# Side-chain substitutions in a minibinder for peptide deformylase

The target is bacterial peptide deformylase: MAIYQIVKIGDPILRDKAKPVTKFNTSLEKLLVNMADTMYDAEGVGLAAPQIGVSKRVVVIDVGEGLLELVNPQLIEVEGEETAPEGCLSIPGRQGNVKRASRVKVRYQDRTGREMTIEGEGLLARALQHEIDHLDGILFVDKLVKE

The starting minibinder: LEELIRRAEDLFNQGRYRETIETLSPVRARLFAAMSSYNDKMDLAVFSNKLRRAVQAEDPARLAELVEELRRVAQ

Here is the predicted structure of the unmutated complex.
Amino acid sequence: MAIYQIVKIGDPILRDKAKPVTKFNTSLEKLLVNMADTMYDAEGVGLAAPQIGVSKRVVVIDVGEGLLELVNPQLIEVEGEETAPEGCLSIPGRQGNVKRASRVKVRYQDRTGREMTIEGEGLLARALQHEIDHLDGILFVDKLVKE
Amino acid sequence: LEELIRRAEDLFNQGRYRETIETLSPVRARLFAAMSSYNDKMDLAVFSNKLRRAVQAEDPARLAELVEELRRVAQ
Repeated sequence: MAIYQIVKIGDPILRDKAKPVTKFNTSLEKLLVNMADTMYDAEGVGLAAPQIGVSKRVVVIDVGEGLLELVNPQLIEVEGEETAPEGCLSIPGRQGNVKRASRVKVRYQDRTGREMTIEGEGLLARALQHEIDHLDGILFVDKLVKE
Repeated sequence: LEELIRRAEDLFNQGRYRETIETLSPVRARLFAAMSSYNDKMDLAVFSNKLRRAVQAEDPARLAELVEELRRVAQ
């Protein structure tokens, strides 16, 4: 169990395209635990592996309903739109309005490699889209709506 | 809603921490459904995470702080 230092904007790893996970082993299990502990310590509701210096397609999310561990997540359906404020642990002190789909369906694998699907609305839908963007080197500041 | 918080506080004072969380679950659900602002929903989500982790850590001092904070938010 370890708390990682969260990588800040300006570090090139945040702009890289993260690589898929192909081995579902104890190293992945440790990564997931460390990501969750880091997210909770920072009082966040989501964290992507690049934010702790690991260029893998791994995300953790907890919007108050329990921890979700998403490996190799893919956004497979989007519906609607909603604009709301976002912030990011990698861009401290910055907040801004971002338009997202209001409902999404995500296909992913759990820590054992089992295929899973989740449907999210509201805050969960926003968190899912925000964290998946990190895996493609996209930050919320790229998507700010004009004031 | 105040009745649920008071019941949770009684369970907490008895050291019945799992039952405390179970009693507060409907309170979180009602507050979450009533909130219109994403900032309020974000704050509630973070609070829920803190509460669940305090129970998992069996930390009664921390749990007492969070219950007091929940009472303030519910007013």

All structures and changes in binding described here were predicted, with none measured in an experiment.

## The polar stretch of binder helix 3

With Lys50Arg/Arg52Val, the prediction left the starting sequence as by far the better binder, so it remained the working design. The binder's Lys50 had formed a salt bridge with the target's Glu43, and Arg52 another with the target's Asp62. The variant could not be placed reliably on the target. Valine cannot pair with an acid, which makes it a plausible cause, but its effect was not separated from that of the bulkier arginine at position 50.

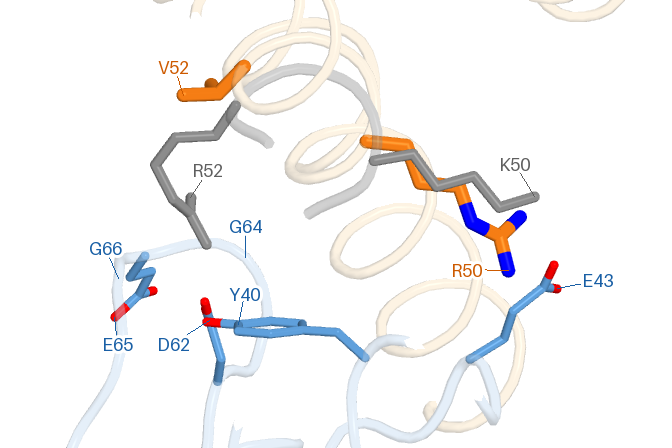
Lys50Arg/Arg52Val overlaid on the earlier design's pose, with old side chains in gray, new ones in orange and target residues, including Glu43 and Asp62, in blue. Each close-up shows one of several predicted models, with close polar atoms joined by dashes; the text follows the consensus of the predictions, so the two can differ.

For Asn49Ile, predicted binding was lower. The binder's Asn49 had rested against the target's Tyr40 and Asp62 and hydrogen-bonded to the backbone of Asp62 and Gly64. With isoleucine, the binding mode became uncertain. A hydrocarbon side chain cannot form those hydrogen bonds, which probably contributed to the decline.

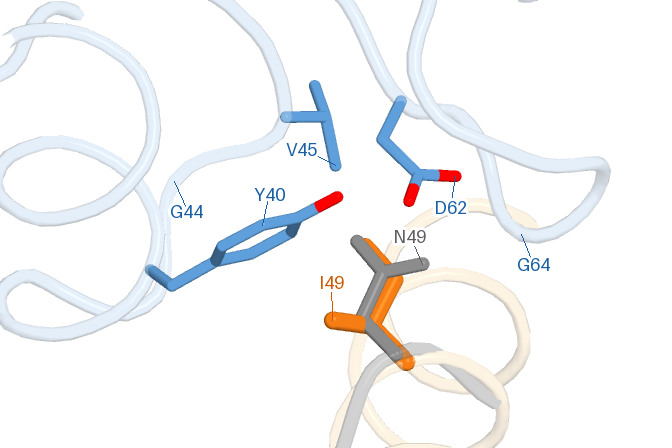
Asn49Ile beside the target's Tyr40, Asp62 and Gly64.

## The first turns of helix 3

Swapped into the working design, Met42Ser left predicted binding about the same and was not kept. The binder's methionine had leaned on the target's Val45, whereas the short serine only grazed Val45 and Leu123. The original hydrophobic contact apparently contributed little.

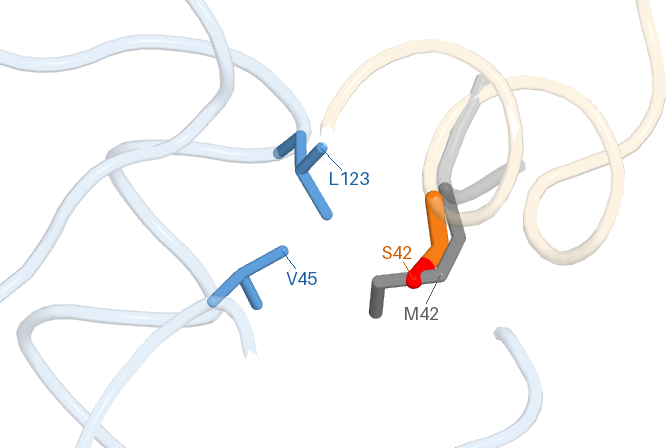
Met42Ser near the target's Val45 and Leu123.

Taken alone, the Asn39Asp variant was expected to bind about as tightly as the working design. The binder's Asn39 had brushed the target's Pro85 and Gln95, and aspartate made a hydrogen bond to Gln95. The cost of drawing a charged group out of water may have offset that bond. Asn39 stayed.

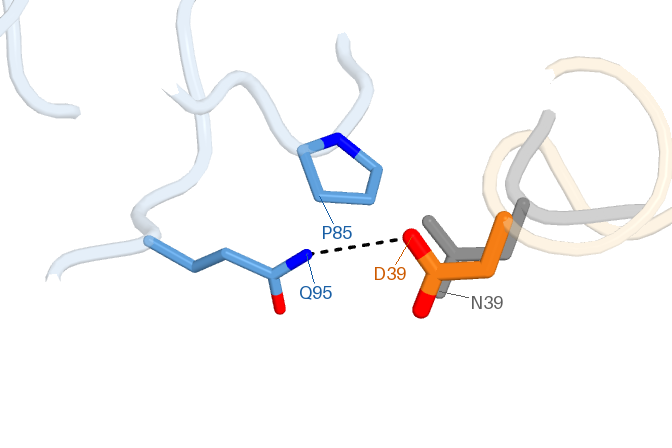
Asn39Asp with the target's Pro85 and Gln95.

Carrying Tyr38Met, the binder was predicted to attach more firmly. Its tyrosine had hydrogen-bonded to the target's Glu82 and lain against Glu82, Ala84, Gly122 and Leu123. Methionine kept just the nonpolar partners Ala84 and Leu123, while the binder's neighboring Asn39 settled against the target's Pro85. A flexible hydrophobic chain may fit this patch better than a rigid ring, even at the price of a hydrogen bond. Tyr38Met joined the working design.

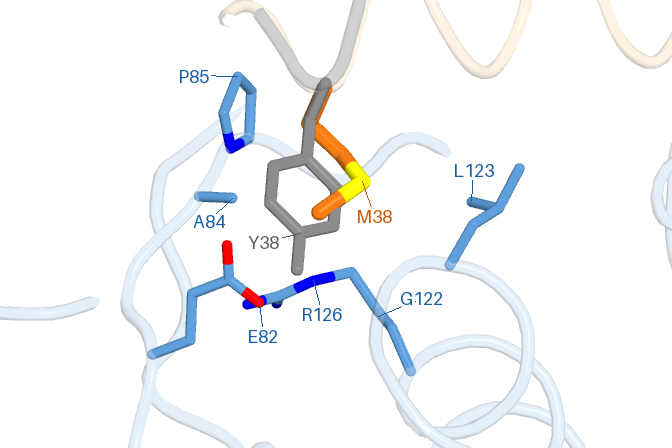
Tyr38Met among the target's Glu82, Ala84, Pro85 and Leu123.

## Facing the target's Glu43 and Val45

Against Val46Glu/Asn49Glu, the working design was computed to be much the better binder. Its Val46 had sat against the target's Glu43, and its Asn49 had bonded to the target's backbone at Asp62 and Gly64. No dependable arrangement emerged for the variant. Adding negative charges beside Glu43 and Asp62 could well cause repulsion, although neither substitution can be blamed individually.

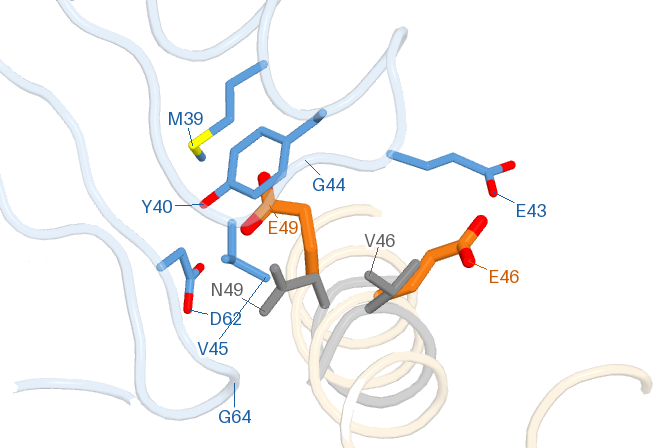
Val46Glu/Asn49Glu overlaid on the earlier design's pose, near the target's Tyr40, Glu43 and Asp62.

For Met42Phe, modelled binding held roughly steady. The aromatic ring met the target's Val45, as the binder's methionine had. There seemed to be room for extra hydrophobic bulk but no reward for it, and Met42 remained.

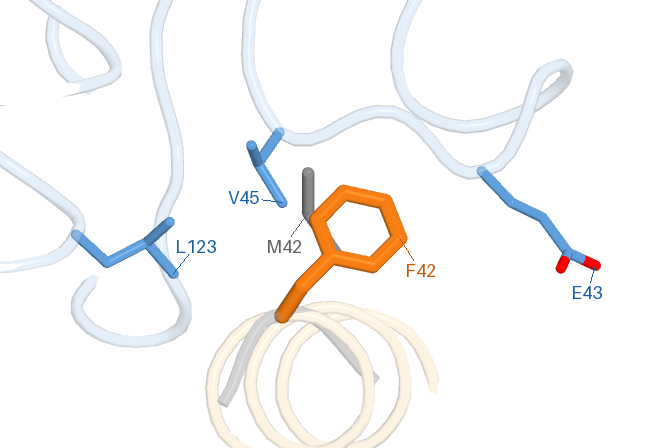
Met42Phe alongside the target's Glu43, Val45 and Leu123.

## Binder helices 2 and 3 at the Gly64 loop and Leu123

Introduced into the working design, Arg28His greatly boosted predicted binding. The binder's arginine, on helix 2, had only skimmed the target's Gly64 and Glu65, while histidine nestled against Gly64. Glycine leaves its backbone exposed, and a compact, flat ring may cover that surface well. The gain came even though the binder's Ser48 lost a hydrogen bond to the same backbone. His28 was carried forward alongside Met38.

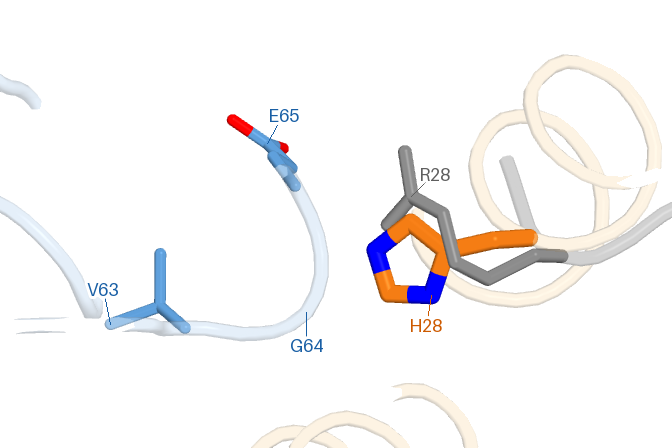
Arg28His next to the target's Val63, Gly64 and Glu65.

The Phe32Trp/Met42Glu variant was expected to bind far less tightly than the working design. Tryptophan retained the contact that the binder's Phe32 had with the target's Leu123. Glutamate kept the target's Val45 and added Leu123, and the binder's Met38 reached the target's Gly122. These contacts do not explain the drop. A charge against nonpolar side chains or an oversized ring could each have been costly.

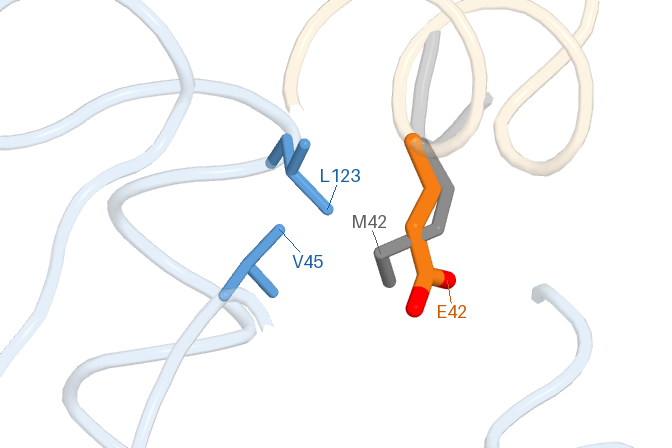
Met42Glu with the target's Val45 and Leu123.

With Met42His, the binder was predicted to hold on with about equal firmness. Histidine took over methionine's contact with the target's Val45. Elsewhere, the binder's Met38 gained contact with the target's Gly122, while its Ser48 lost contact with the target's Gly64. These shifts brought no clear advantage, and the substitution was left out.

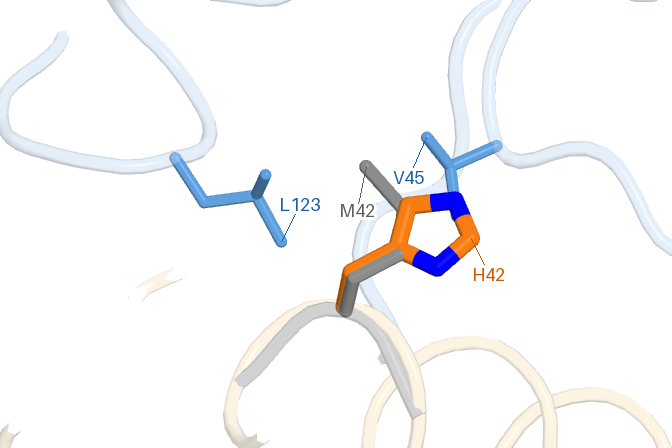
Met42His beside the target's Val45 and Leu123.

Set against His28Ser/Val46Ala, the working design remained the better predicted binder by a wide margin. Serine gave up histidine's contact with the target's Gly64 and found no lasting replacement. Alanine only brushed the target's Glu43 and Val45, where valine had pressed against Glu43. The binder's Phe32 and Met42 also lost their respective target partners, Leu123 and Val45, suggesting that shrinking both side chains loosened the wider interface.

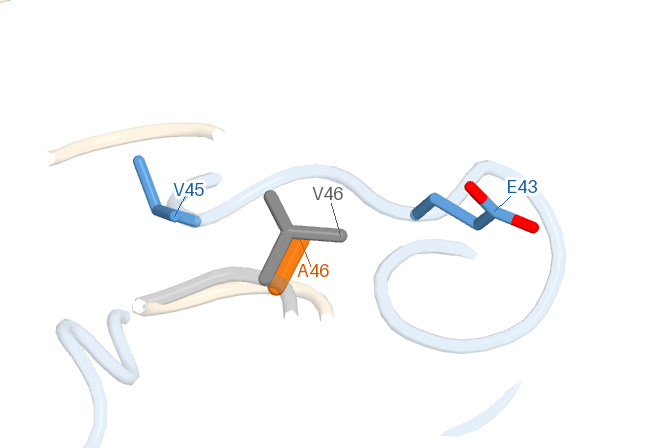
Val46Ala near the target's Glu43 and Val45.

For Asn49Arg, computed binding was much lower. The binder's asparagine had fitted against the target's Tyr40 and bonded to the backbone of Asp62 and Gly64, but the arginine variant had no trustworthy placement. A positive charge near Asp62 might look attractive. Together with the isoleucine and glutamate designs, however, this result suggests that the site depends on the size and hydrogen-bonding geometry of a short amide.

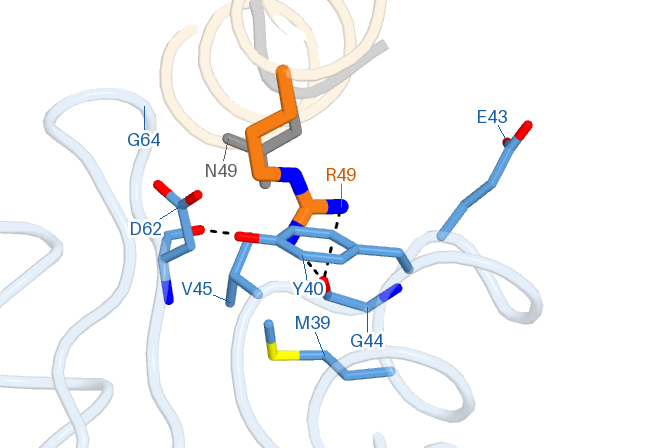
Asn49Arg among the target's Tyr40, Glu43, Asp62 and Gly64.

Placed in the working design, Phe32Leu/Arg52His impaired predicted binding and was set aside. The binder's Phe32 had lain against the target's Leu123, whereas leucine merely grazed Glu65. The binder's Arg52 had made a salt bridge to the target's Asp62 and, in this model, a hydrogen bond to the Gly64 backbone. Histidine, shorter and usually neutral, hardly reached Gly64. Either loss could account for the result.

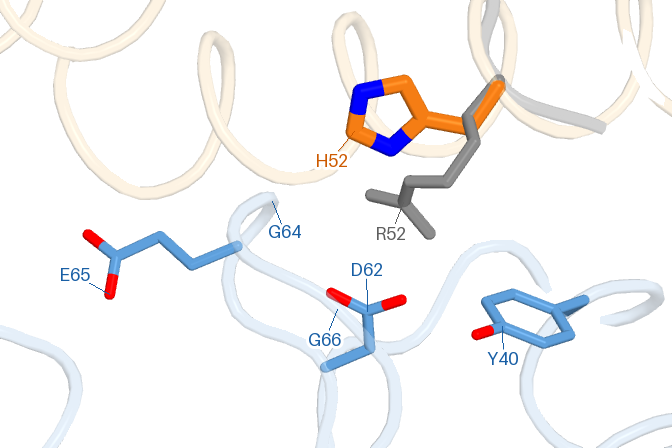
Arg52His with the target's Asp62, Gly64 and Glu65.

On its own, His28Gln was expected to leave the binder much weaker than the working design. Histidine's contact with the target's Gly64 disappeared, and glutamine formed no persistent contact in its place. Like arginine and serine, glutamine is polar but has no ring, which supports the idea that histidine's shape mattered here.

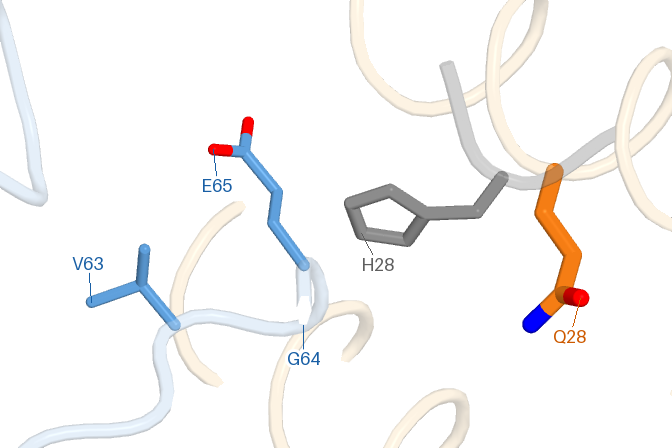
His28Gln beside the target's Val63, Gly64 and Glu65.

## Binder positions off the contact surface

Carrying Pro26Ile/Phe47Leu, the binder was predicted to attach more firmly, and both substitutions entered the working design. Neither position touched the target consistently before or after, so the contacts offer no explanation. Replacing proline could make helix 2 more regular, and leucine could alter how helix 3 fits within the binder. Both ideas are inferences, and the credit belongs to the pair.

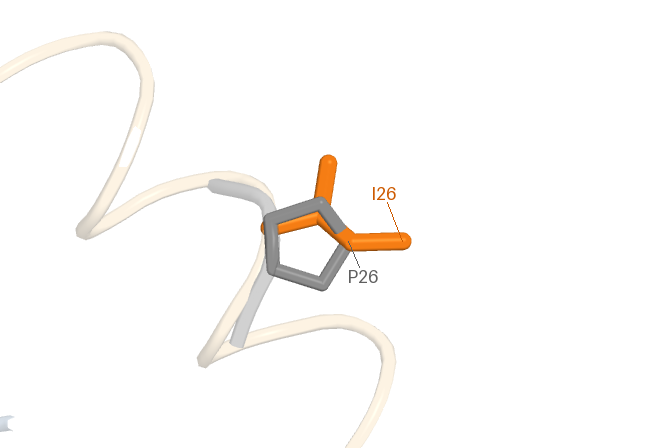
Pro26Ile in the binder, with no target residue close enough to be drawn.

## The patch around the target's Leu123

With Met42Ile, the predicted binding of the working design was roughly matched. The binder's methionine had contacted the target's Val45, and the branched isoleucine leaned on Leu123 instead. Trading one nonpolar partner for another seemed to matter little, so Met42 was retained.

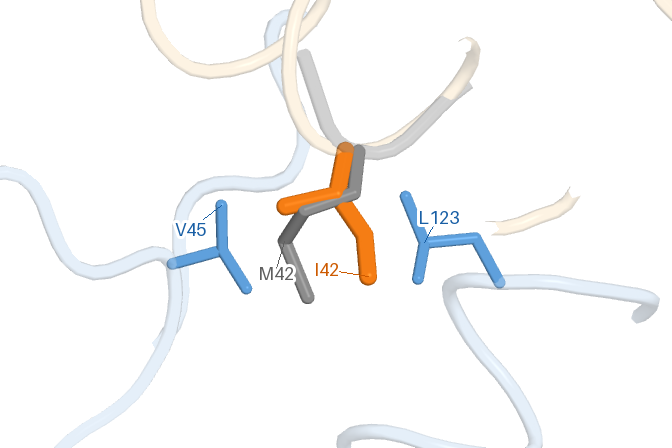
Met42Ile near the target's Val45 and Leu123.

For Met38Arg/Ala45Ser, predicted binding fell sharply. The binder's Met38 had rested on the target's Ala84 and Leu123, and its Ala45 on the target's Val63. The variant's position on the target was unresolved. Both substitutions put polar groups where nonpolar contacts had been, and arginine may also have been repelled by the target's nearby Arg126, though their separate effects are unknown.

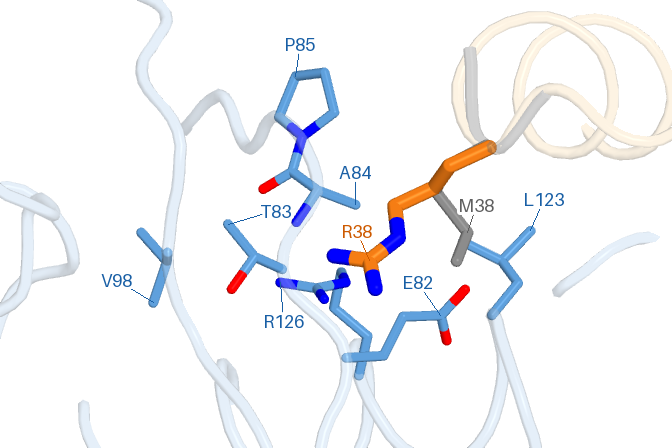
Met38Arg overlaid on the earlier design's pose, with the target's Glu82, Ala84, Leu123 and Arg126.

## Binder helix 4 and the end of helix 3

Swapped into the working design, Pro60Arg did not appreciably alter modelled binding and was not adopted. At this position in the binder's helix 4, neither proline nor arginine maintained contact with the target. The added charge was presumably too remote to help.

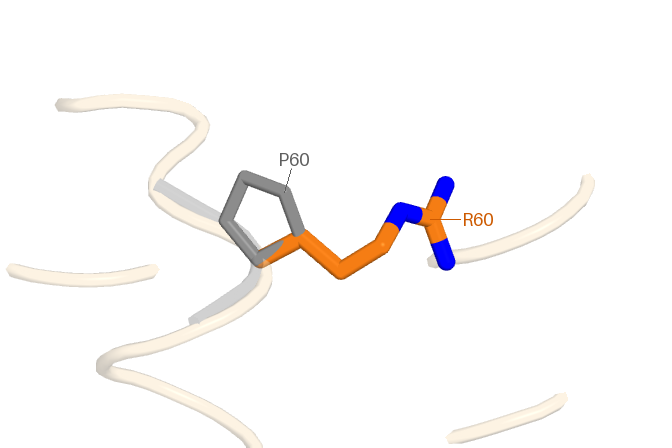
Pro60Arg in the binder, with no target residue near enough to appear.

Taken alone, the Arg53Tyr variant was expected to bind less tightly than the working design. The binder's Arg53 had lain against the target's Tyr40, while the new tyrosine found no stable partner. Arginine's long, flexible chain may reach that aromatic ring more easily than a second ring can, and Arg53 stayed.

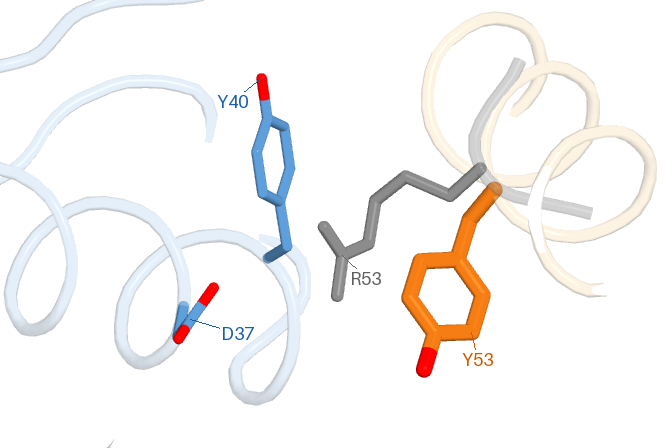
Arg53Tyr with the target's Asp37 and Tyr40.

## What peptide deformylase wants from a binder

The best design overall carried Pro26Ile/Arg28His/Tyr38Met/Phe47Leu and was predicted to bind far better than the start, with a confidently modelled interface.

Its sequence: LEELIRRAEDLFNQGRYRETIETLSIVHARLFAAMSSMNDKMDLAVLSNKLRRAVQAEDPARLAELVEELRRVAQ

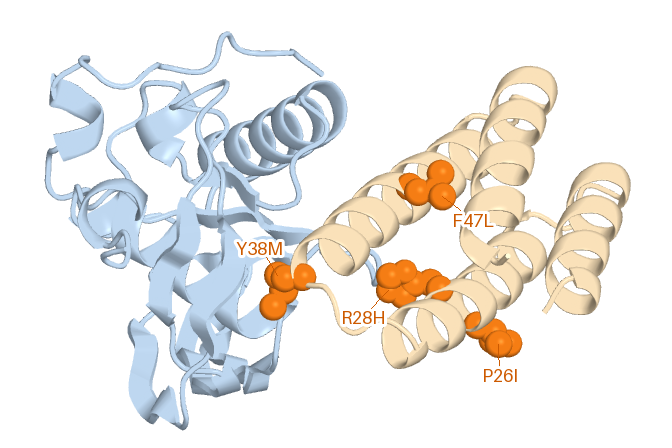
The whole final complex, with the target in pale blue, the binder in pale orange and side chains that differ from the start as orange spheres.

The predictions favor a binder that fits closely against the target's loop at Gly64. That means histidine at binder position 28 and a short amide, asparagine, at 49 to hydrogen-bond with the backbone of Asp62 and Gly64. They also favor arginine at binder position 53, against the target's Tyr40. The binder's Lys50 and Arg52 complement the target's acidic Glu43 and Asp62, although the evidence for keeping them comes from paired substitutions.

At the target's Ala84 and Leu123, the predictions prefer a flexible, hydrophobic methionine at binder position 38. Paired substitutions also support keeping the binder's nonpolar Phe32, Ala45 and Val46 against the target's Leu123, Val63 and Glu43, respectively, and using Ile26 with Leu47 away from the interface. Binder position 42 tolerates small, aromatic and branched uncharged side chains.

The predictions argue against glutamine or arginine at binder position 28, isoleucine or arginine at 49, and tyrosine at 53. With less certainty about each individual residue, they also warn against acids at 42, 46 or 49, arginine at 38, and shortened side chains at 28, 32, 46 or 52.